Shaping a minibinder against a STAS/SEC14 domain protein

A tryptophan on one target helix, with a second on another, gave this largely helical site its character. The target was a STAS/SEC14 domain-containing protein from a BD1-7 clade bacterium, and the binder was a 91-residue miniprotein. All structures and effects on binding came from computation, not experiment.

Target sequence: MIRLLPESHDDILMVQASHKLTATDYKETFEPALQSRINEYGHIDLMFSFTDDFDGFELGAMWEDAKFGLSHRHNFHKIALVGLPNSMRWLTKAGTSMLDFEVKNFEIGQEKEAESWLTVH

Starting binder: SEEDRIKKRLIKLVMKAVEEVFAEHPDIDLDDDDALLKLYLKVVKRIEKKVAKKPKKVRKVFKKHRLAFLMFAAYYLVELVEKRKAEKANQ

This is the structural model for those sequences.
Amino acid sequence: MIRLLPESHDDILMVQASHKLTATDYKETFEPALQSRINEYGHIDLMFSFTDDFDGFELGAMWEDAKFGLSHRHNFHKIALVGLPNSMRWLTKAGTSMLDFEVKNFEIGQEKEAESWLTVH
Amino acid sequence: SEEDRIKKRLIKLVMKAVEEVFAEHPDIDLDDDDALLKLYLKVVKRIEKKVAKKPKKVRKVFKKHRLAFLMFAAYYLVELVEKRKAEKANQ
């Protein structure tokens, strides 16, 4: 499940993933919100938060993430990951070298720090 | 560390699985999202099949980081799809 957070503003989209993140969550909720901001501002910054009950990605969700991220890699500037499972964090460095945008990990409770980092250009 | 060496071996295994499955479908419609999703699911099965033949230490590292390896596979497959599109545009 994914939720668009009301704290989102301007070219900064803030979302929260809980339980299982599905292909439907990506296609019907996340990607339209991303595309709308890209269309309006030409670029986007993202805060992607994970709850403590986050249970991983559906395979279809991983595919949607890879397609959208790569096809729009020039539209992303910064992505803050808040509470990403530790087992995945080593991949963010590898992913950064493949993509044209910055990715940084934050712990649950560091949302203010993450928002601050997203606004530095 | 030993885990980091195993991760590097697993990255190569994942890349090989993606390359094999993609090469097996030279005529796949690169603009058909459903076909490409099915191809990715074949990649996942190929990865798990290759990992199942590995020593217990390797299988444990894969299980611990399964989501990361499968997400890397998705990114690598998309990269190969875009490369093939570019190659066809130059023919």

Each mutant carried one substitution in the binder and was compared with the reference, the best design up to that point.

Leu37→Glu altered helix 2 of the starting design, which had no reliable docked position from which to read contacts. The mutant greatly outperformed the start in silico and became the reference. Glu37 lay against target Trp63, despite the like charge of target Glu64 nearby. Its methylenes may have covered the ring while the carboxylate stayed solvated, though that hardly explained so large a gain.

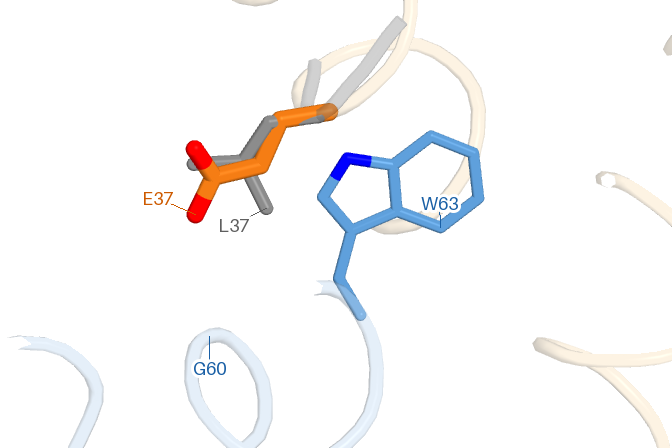
Leu37→Glu near target Gly60 and Trp63, with the old side chain gray, the new one orange and target residues blue. Dashes in these pictures mark polar contacts in a single prediction; the discussion ignores those that don't recur across predictions.

Glu79→Ile, in helix 3, replaced a residue that only grazed target Leu70 and Met98. Predicted binding was improved, and the substitution was carried forward. Ile79 made equally marginal contact, but binder Glu82 gained a salt bridge to target Arg73. The benefit may have come from that pairing or from removing a charge beside nonpolar side chains.

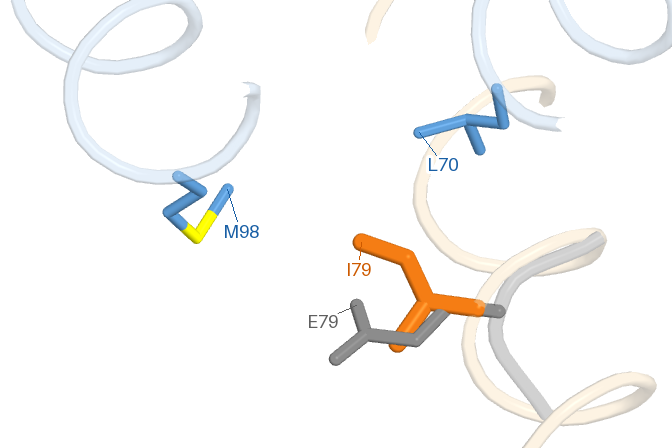
Glu79→Ile with target Leu70 and Met98.

Ala68→Val enlarged a helix 3 residue resting on target Trp90 and Leu91. Predicted affinity fell sharply. Valine also reached target Met88, and binder Leu67 met target Phe57, but binder Lys7 left target Trp90, binder His65 lost its hydrogen bond to that ring, and binder Met71 left target Asp65. The extra bulk probably pushed the surfaces out of register.

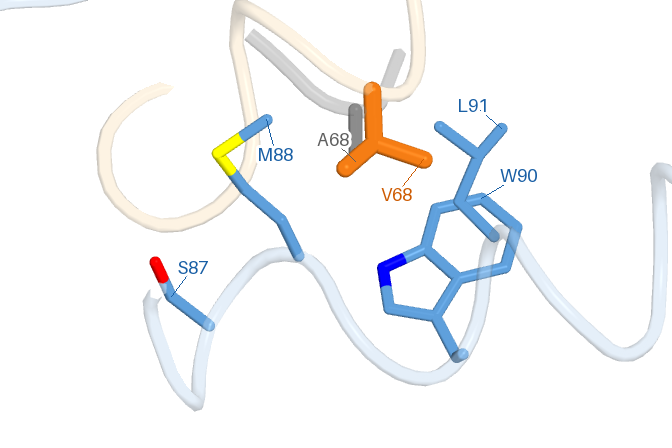
Ala68→Val with target Ser87, Met88, Trp90 and Leu91.

Val78→Ile added a carbon where helix 3 met target Trp63, Ala66, Lys67 and Leu70. This was predicted to be highly damaging. Isoleucine kept those partners, but binder Tyr75 came away from target Leu70, and binder Glu82 lost its bridge to target Arg73. Valine apparently filled the available space already.

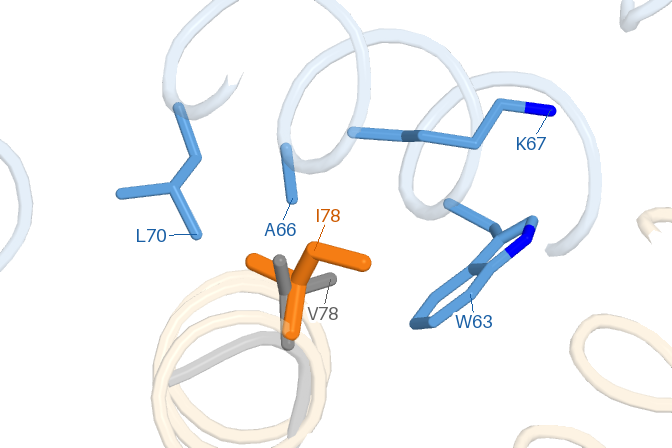
Val78→Ile with target Trp63, Ala66, Lys67 and Leu70.

His65→Lys exchanged a helix 3 residue that lay against target Ser87 and Trp90, hydrogen bonding to the serine's backbone and to the tryptophan. The mutant badly underperformed in silico. Lysine retained the packing without the hydrogen bonds, suggesting that a flexible amine could not reproduce the geometry of the imidazole ring.

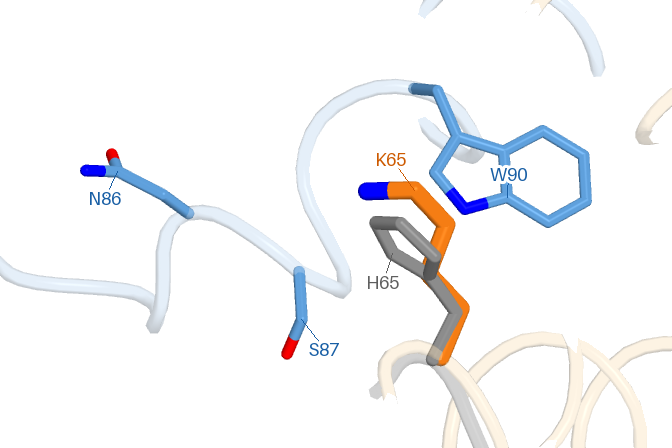
His65→Lys with target Asn86, Ser87 and Trp90.

Leu67→Tyr changed a helix 3 side chain in contact with target Met62 and Met88. Predicted binding was essentially unchanged, and the reference kept leucine. Tyrosine held both methionines and extended to target loop residues Gly56 and Phe57. There seemed to be room here, but little reward for filling it.

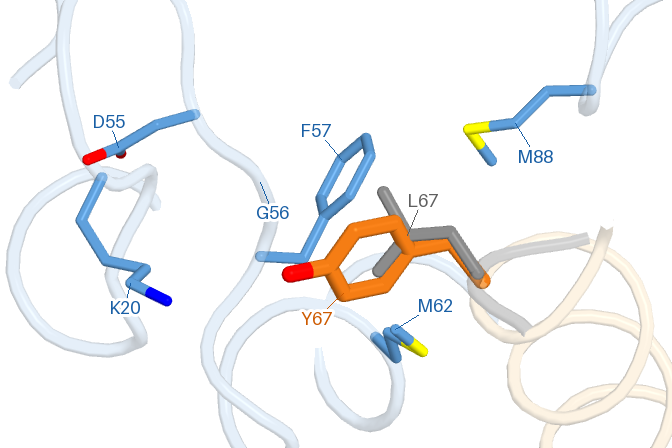
Leu67→Tyr with target Lys20, Asp55, Gly56, Phe57, Met62 and Met88.

Ala68→Trp put the largest side chain in place of the methyl group facing target Trp90 and Leu91. It was predicted to weaken binding severely, and the complex no longer had a dependable arrangement. Together with the valine result, this implied a close approach with room for only a very small residue.

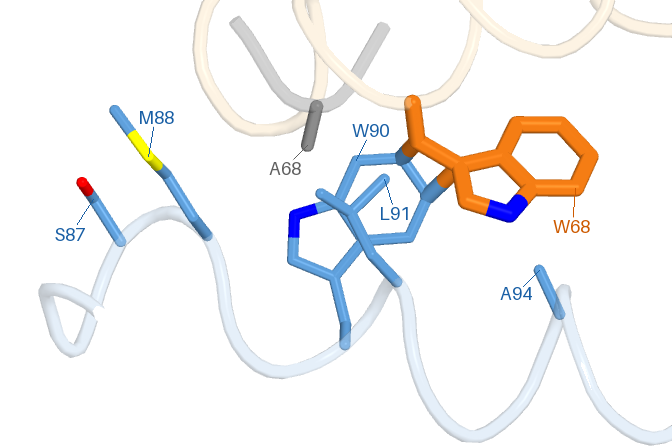
Ala68→Trp with target Ser87, Met88, Trp90, Leu91 and Ala94.

Asp33→Arg reversed a charge on helix 2. The aspartate, although near target Glu64, had hydrogen bonded to target Trp63 and rested against target Lys67 in a salt bridge. Predicted affinity fell steeply, and the binder's placement became uncertain. Arginine presumably repelled the lysine and could not accept the tryptophan's hydrogen bond.

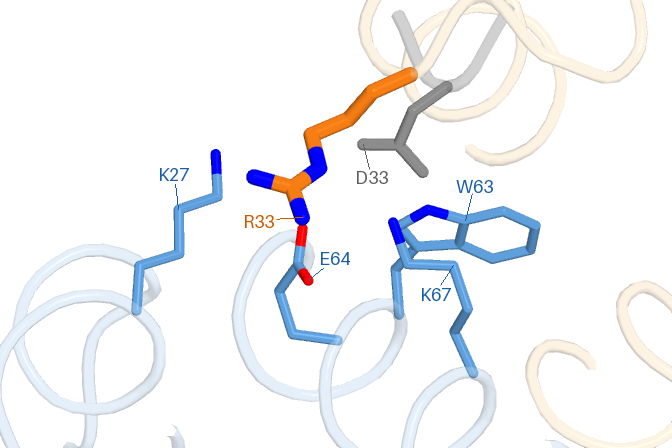
Asp33→Arg with target Lys27, Trp63, Glu64 and Lys67.

Leu67→Ile moved the branch point of the side chain lying on target Met62 and Met88. The substitution was predicted to be tolerated, with no clear gain, and was not kept. Isoleucine touched both methionines and also target Phe57. As with tyrosine, wider nonpolar contact appeared to add little.

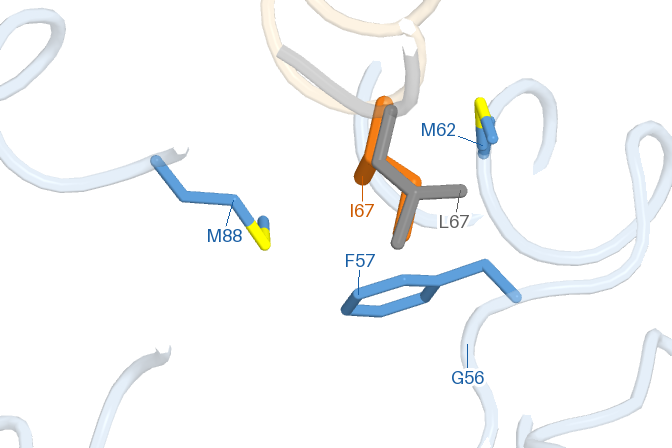
Leu67→Ile with target Gly56, Phe57, Met62 and Met88.

Leu36→Ala shortened a helix 2 residue set against target Trp63. Predicted binding was greatly reduced. Alanine still touched the tryptophan, so the identity of the partner did not explain the loss. A methyl group probably buried less of the ring, or gave less support to the binder's own fold.

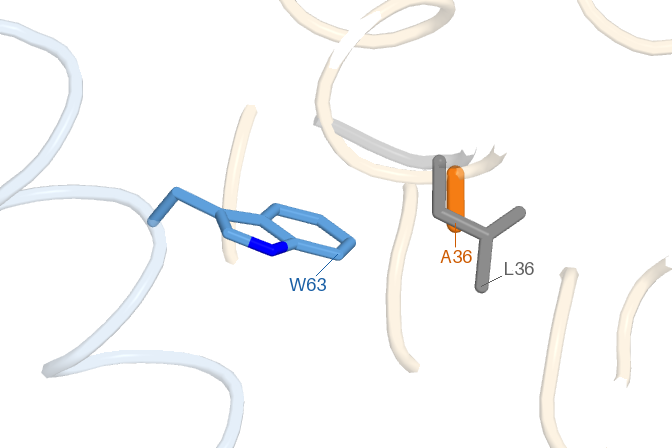
Leu36→Ala with target Trp63.

Phe72→Asn swapped a helix 3 ring resting on target Leu91 for a small amide. The mutant underperformed the reference in silico. Asn72 merely brushed target Trp90 and Leu91. Binder Ile79 gained contact with target Met98, but binder Lys7 and His65 lost their hold on target Trp90. A short polar group was probably poor cover for this hydrophobic patch.

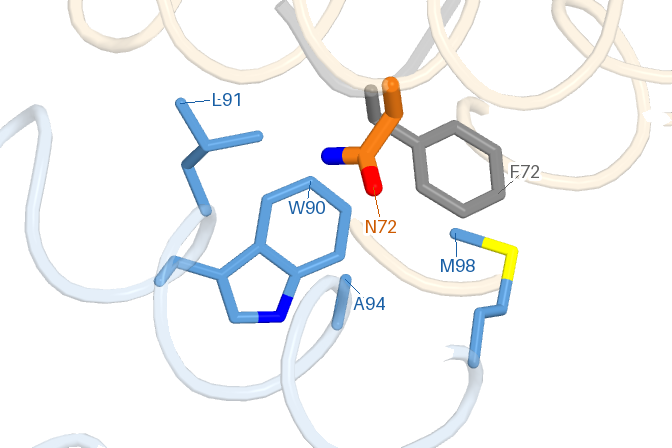
Phe72→Asn with target Trp90, Leu91, Ala94 and Met98.

Phe69→Trp enlarged a helix 3 aromatic that leaned on target Trp90. A large drop in predicted affinity followed. The new ring still met the target tryptophan, but the hydrogen bond from binder His65 to that residue disappeared. The wider indole may have crowded its partner out of alignment.

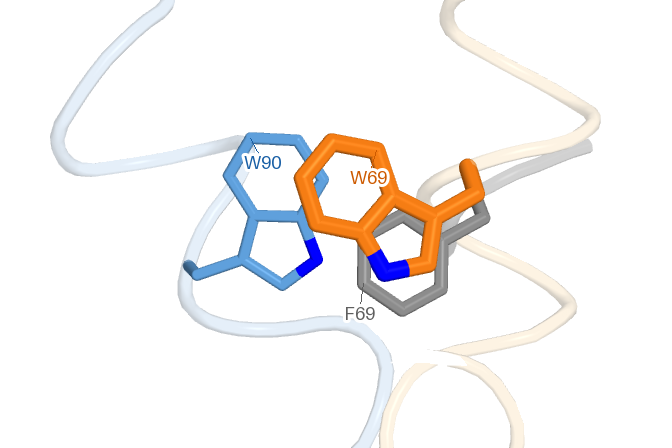
Phe69→Trp with target Trp90.

Asp33→Thr neutralized the residue that hydrogen bonded to target Trp63 and paired with target Lys67. This was predicted to weaken binding greatly. Threonine scarcely reached either partner, and binder Tyr75 stopped packing against target Asp65. Since neutral and positive replacements both fared poorly, the carboxylate itself seemed to matter, outweighing any repulsion from target Glu64.

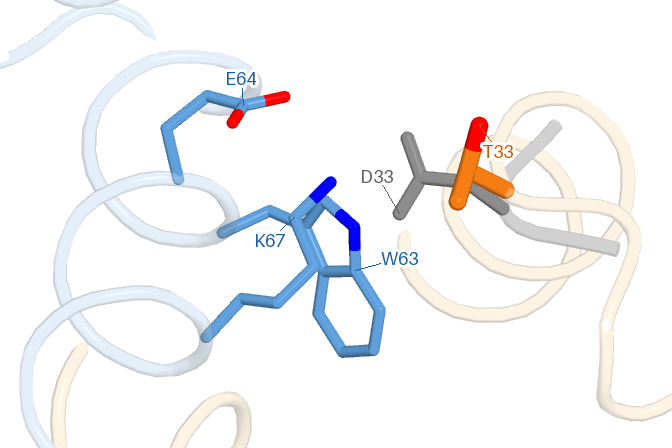
Asp33→Thr with target Trp63, Glu64 and Lys67.

Phe69→Ile replaced the ring beside target Trp90 with a β-branched chain. Predicted binding was much reduced. Ile69 met target Leu91 instead, as did binder Ile11, while binder Phe72 and Ile79 reached target Met98. Binder Ala68 left target Trp90, and binder Tyr75 lost its hydrogen bond to the backbone of target Asp65. The interface seemed to have slipped, with new contacts failing to repay those lost.

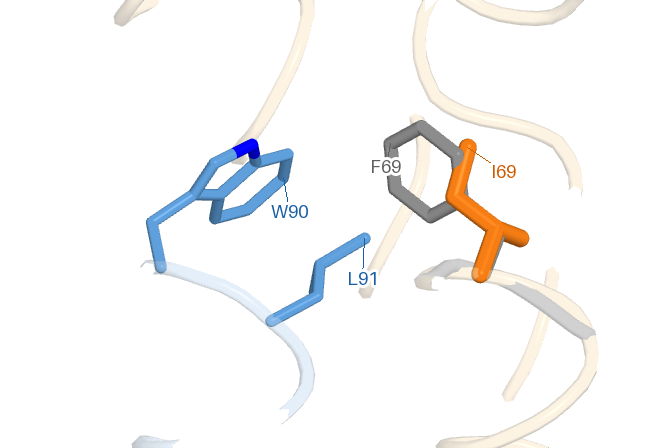
Phe69→Ile with target Trp90 and Leu91.

Phe69→Met put a flexible chain where the ring had contacted target Trp90. The mutant performed about as well as the reference in silico and was not adopted. Methionine stayed on the tryptophan, although binder His65 no longer packed there. It probably matched phenylalanine's reach without the width of tryptophan or the early branch of isoleucine.

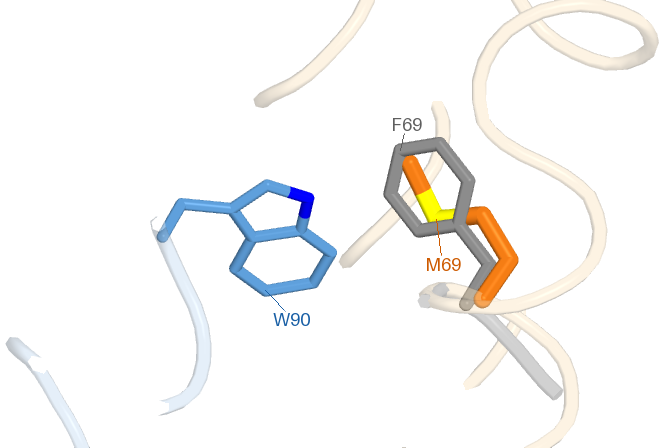
Phe69→Met with target Trp90.

Leu67→Asp introduced a charge at the position touching target Met62 and Met88. Predicted affinity rose substantially, and this mutant became the reference. Aspartate kept both contacts and added a hydrogen bond to the backbone of target Phe57. Tyrosine and isoleucine had reached that loop without benefit, so the gain probably came from satisfying a backbone NH group.

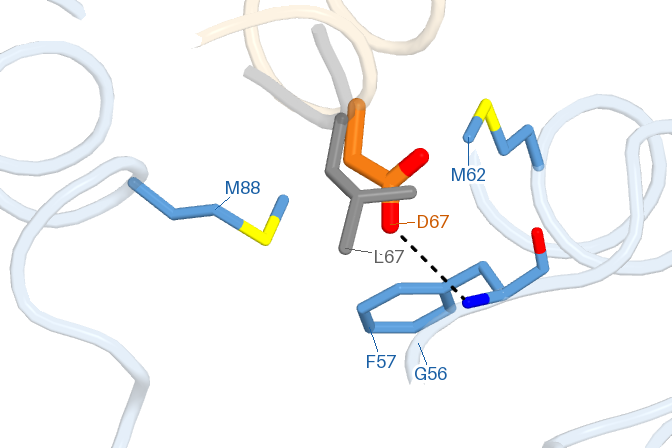
Leu67→Asp with target Gly56, Phe57, Met62 and Met88.

Leu41→Tyr altered a helix 2 residue lying against target Leu59. Predicted binding stayed about the same, and leucine was retained. Tyrosine contacted the same residue, and binder Leu70 now did too. Either side chain apparently covered it adequately.

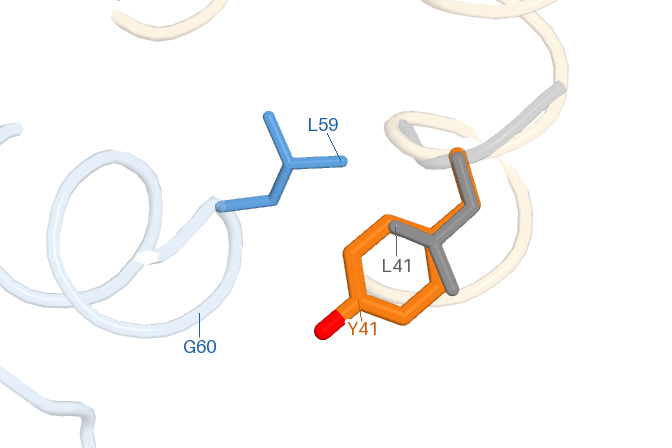
Leu41→Tyr with target Leu59 and Gly60.

Phe69→Met was tried again, now alongside Asp67, at the position where phenylalanine rested on target Trp90. It was again predicted to be tolerated without advantage, so phenylalanine stayed. Methionine preserved the tryptophan contact, supporting the idea that this position needed a suitable shape more than an aromatic ring.

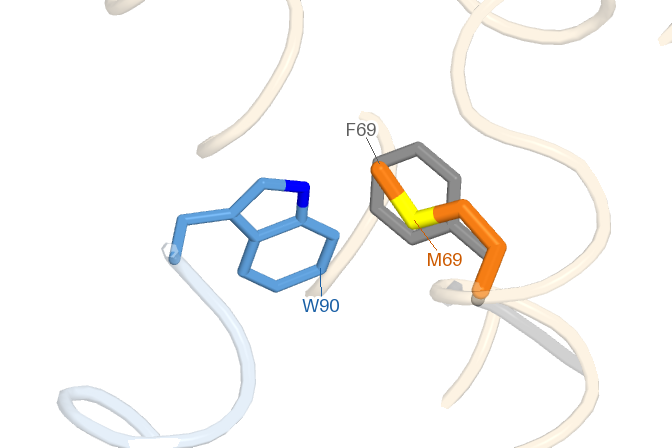
Phe69→Met in the Asp67 background, with target Trp90.

The best design combined Leu37→Glu, Glu79→Ile and Leu67→Asp. It far outperformed the start in silico and had a confidently predicted interface.

Its sequence: SEEDRIKKRLIKLVMKAVEEVFAEHPDIDLDDDDALEKLYLKVVKRIEKKVAKKPKKVRKVFKKHRDAFLMFAAYYLVILVEKRKAEKANQ

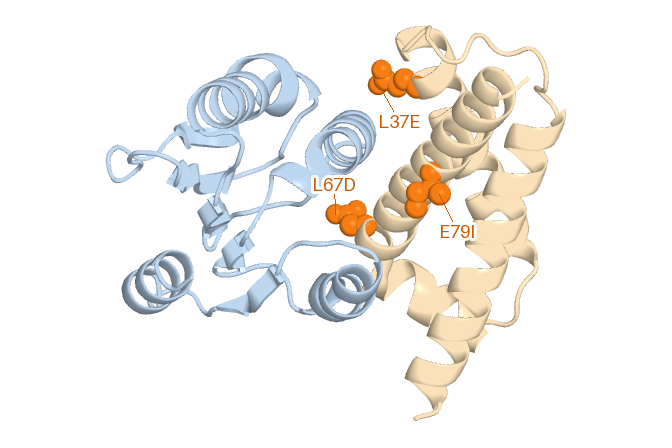
The whole final complex, with the target pale blue, the binder pale orange and side chains differing from the start as orange spheres.

The predictions favored a binder that fitted closely around both target tryptophans. At target Trp63, they favored leucine at binder position 36, glutamate at 37, valine at 78, and an aspartate at 33 able to pair with target Lys67. Around target Trp90 and Leu91, they favored a hydrogen-bonding histidine at binder position 65, a small alanine at 68, phenylalanine or methionine at 69, and a hydrophobic ring at 72. The target loop at Phe57 was best served by a short hydrogen-bond acceptor, aspartate, at binder position 67. Isoleucine was preferred to glutamate at binder position 79, while 41 accepted leucine or tyrosine. Binder Met71 and Tyr75 also contacted the target broadly but were never varied.

The changes to avoid, by these predictions, were extra bulk at binder positions 68 and 78, tryptophan or isoleucine at 69, smaller residues at 36 and 72, and loss of the polar interactions at 33 and 65. Touching more of the target was not enough, and the modelled interface gained more from a well-placed polar group than from a larger hydrophobic one.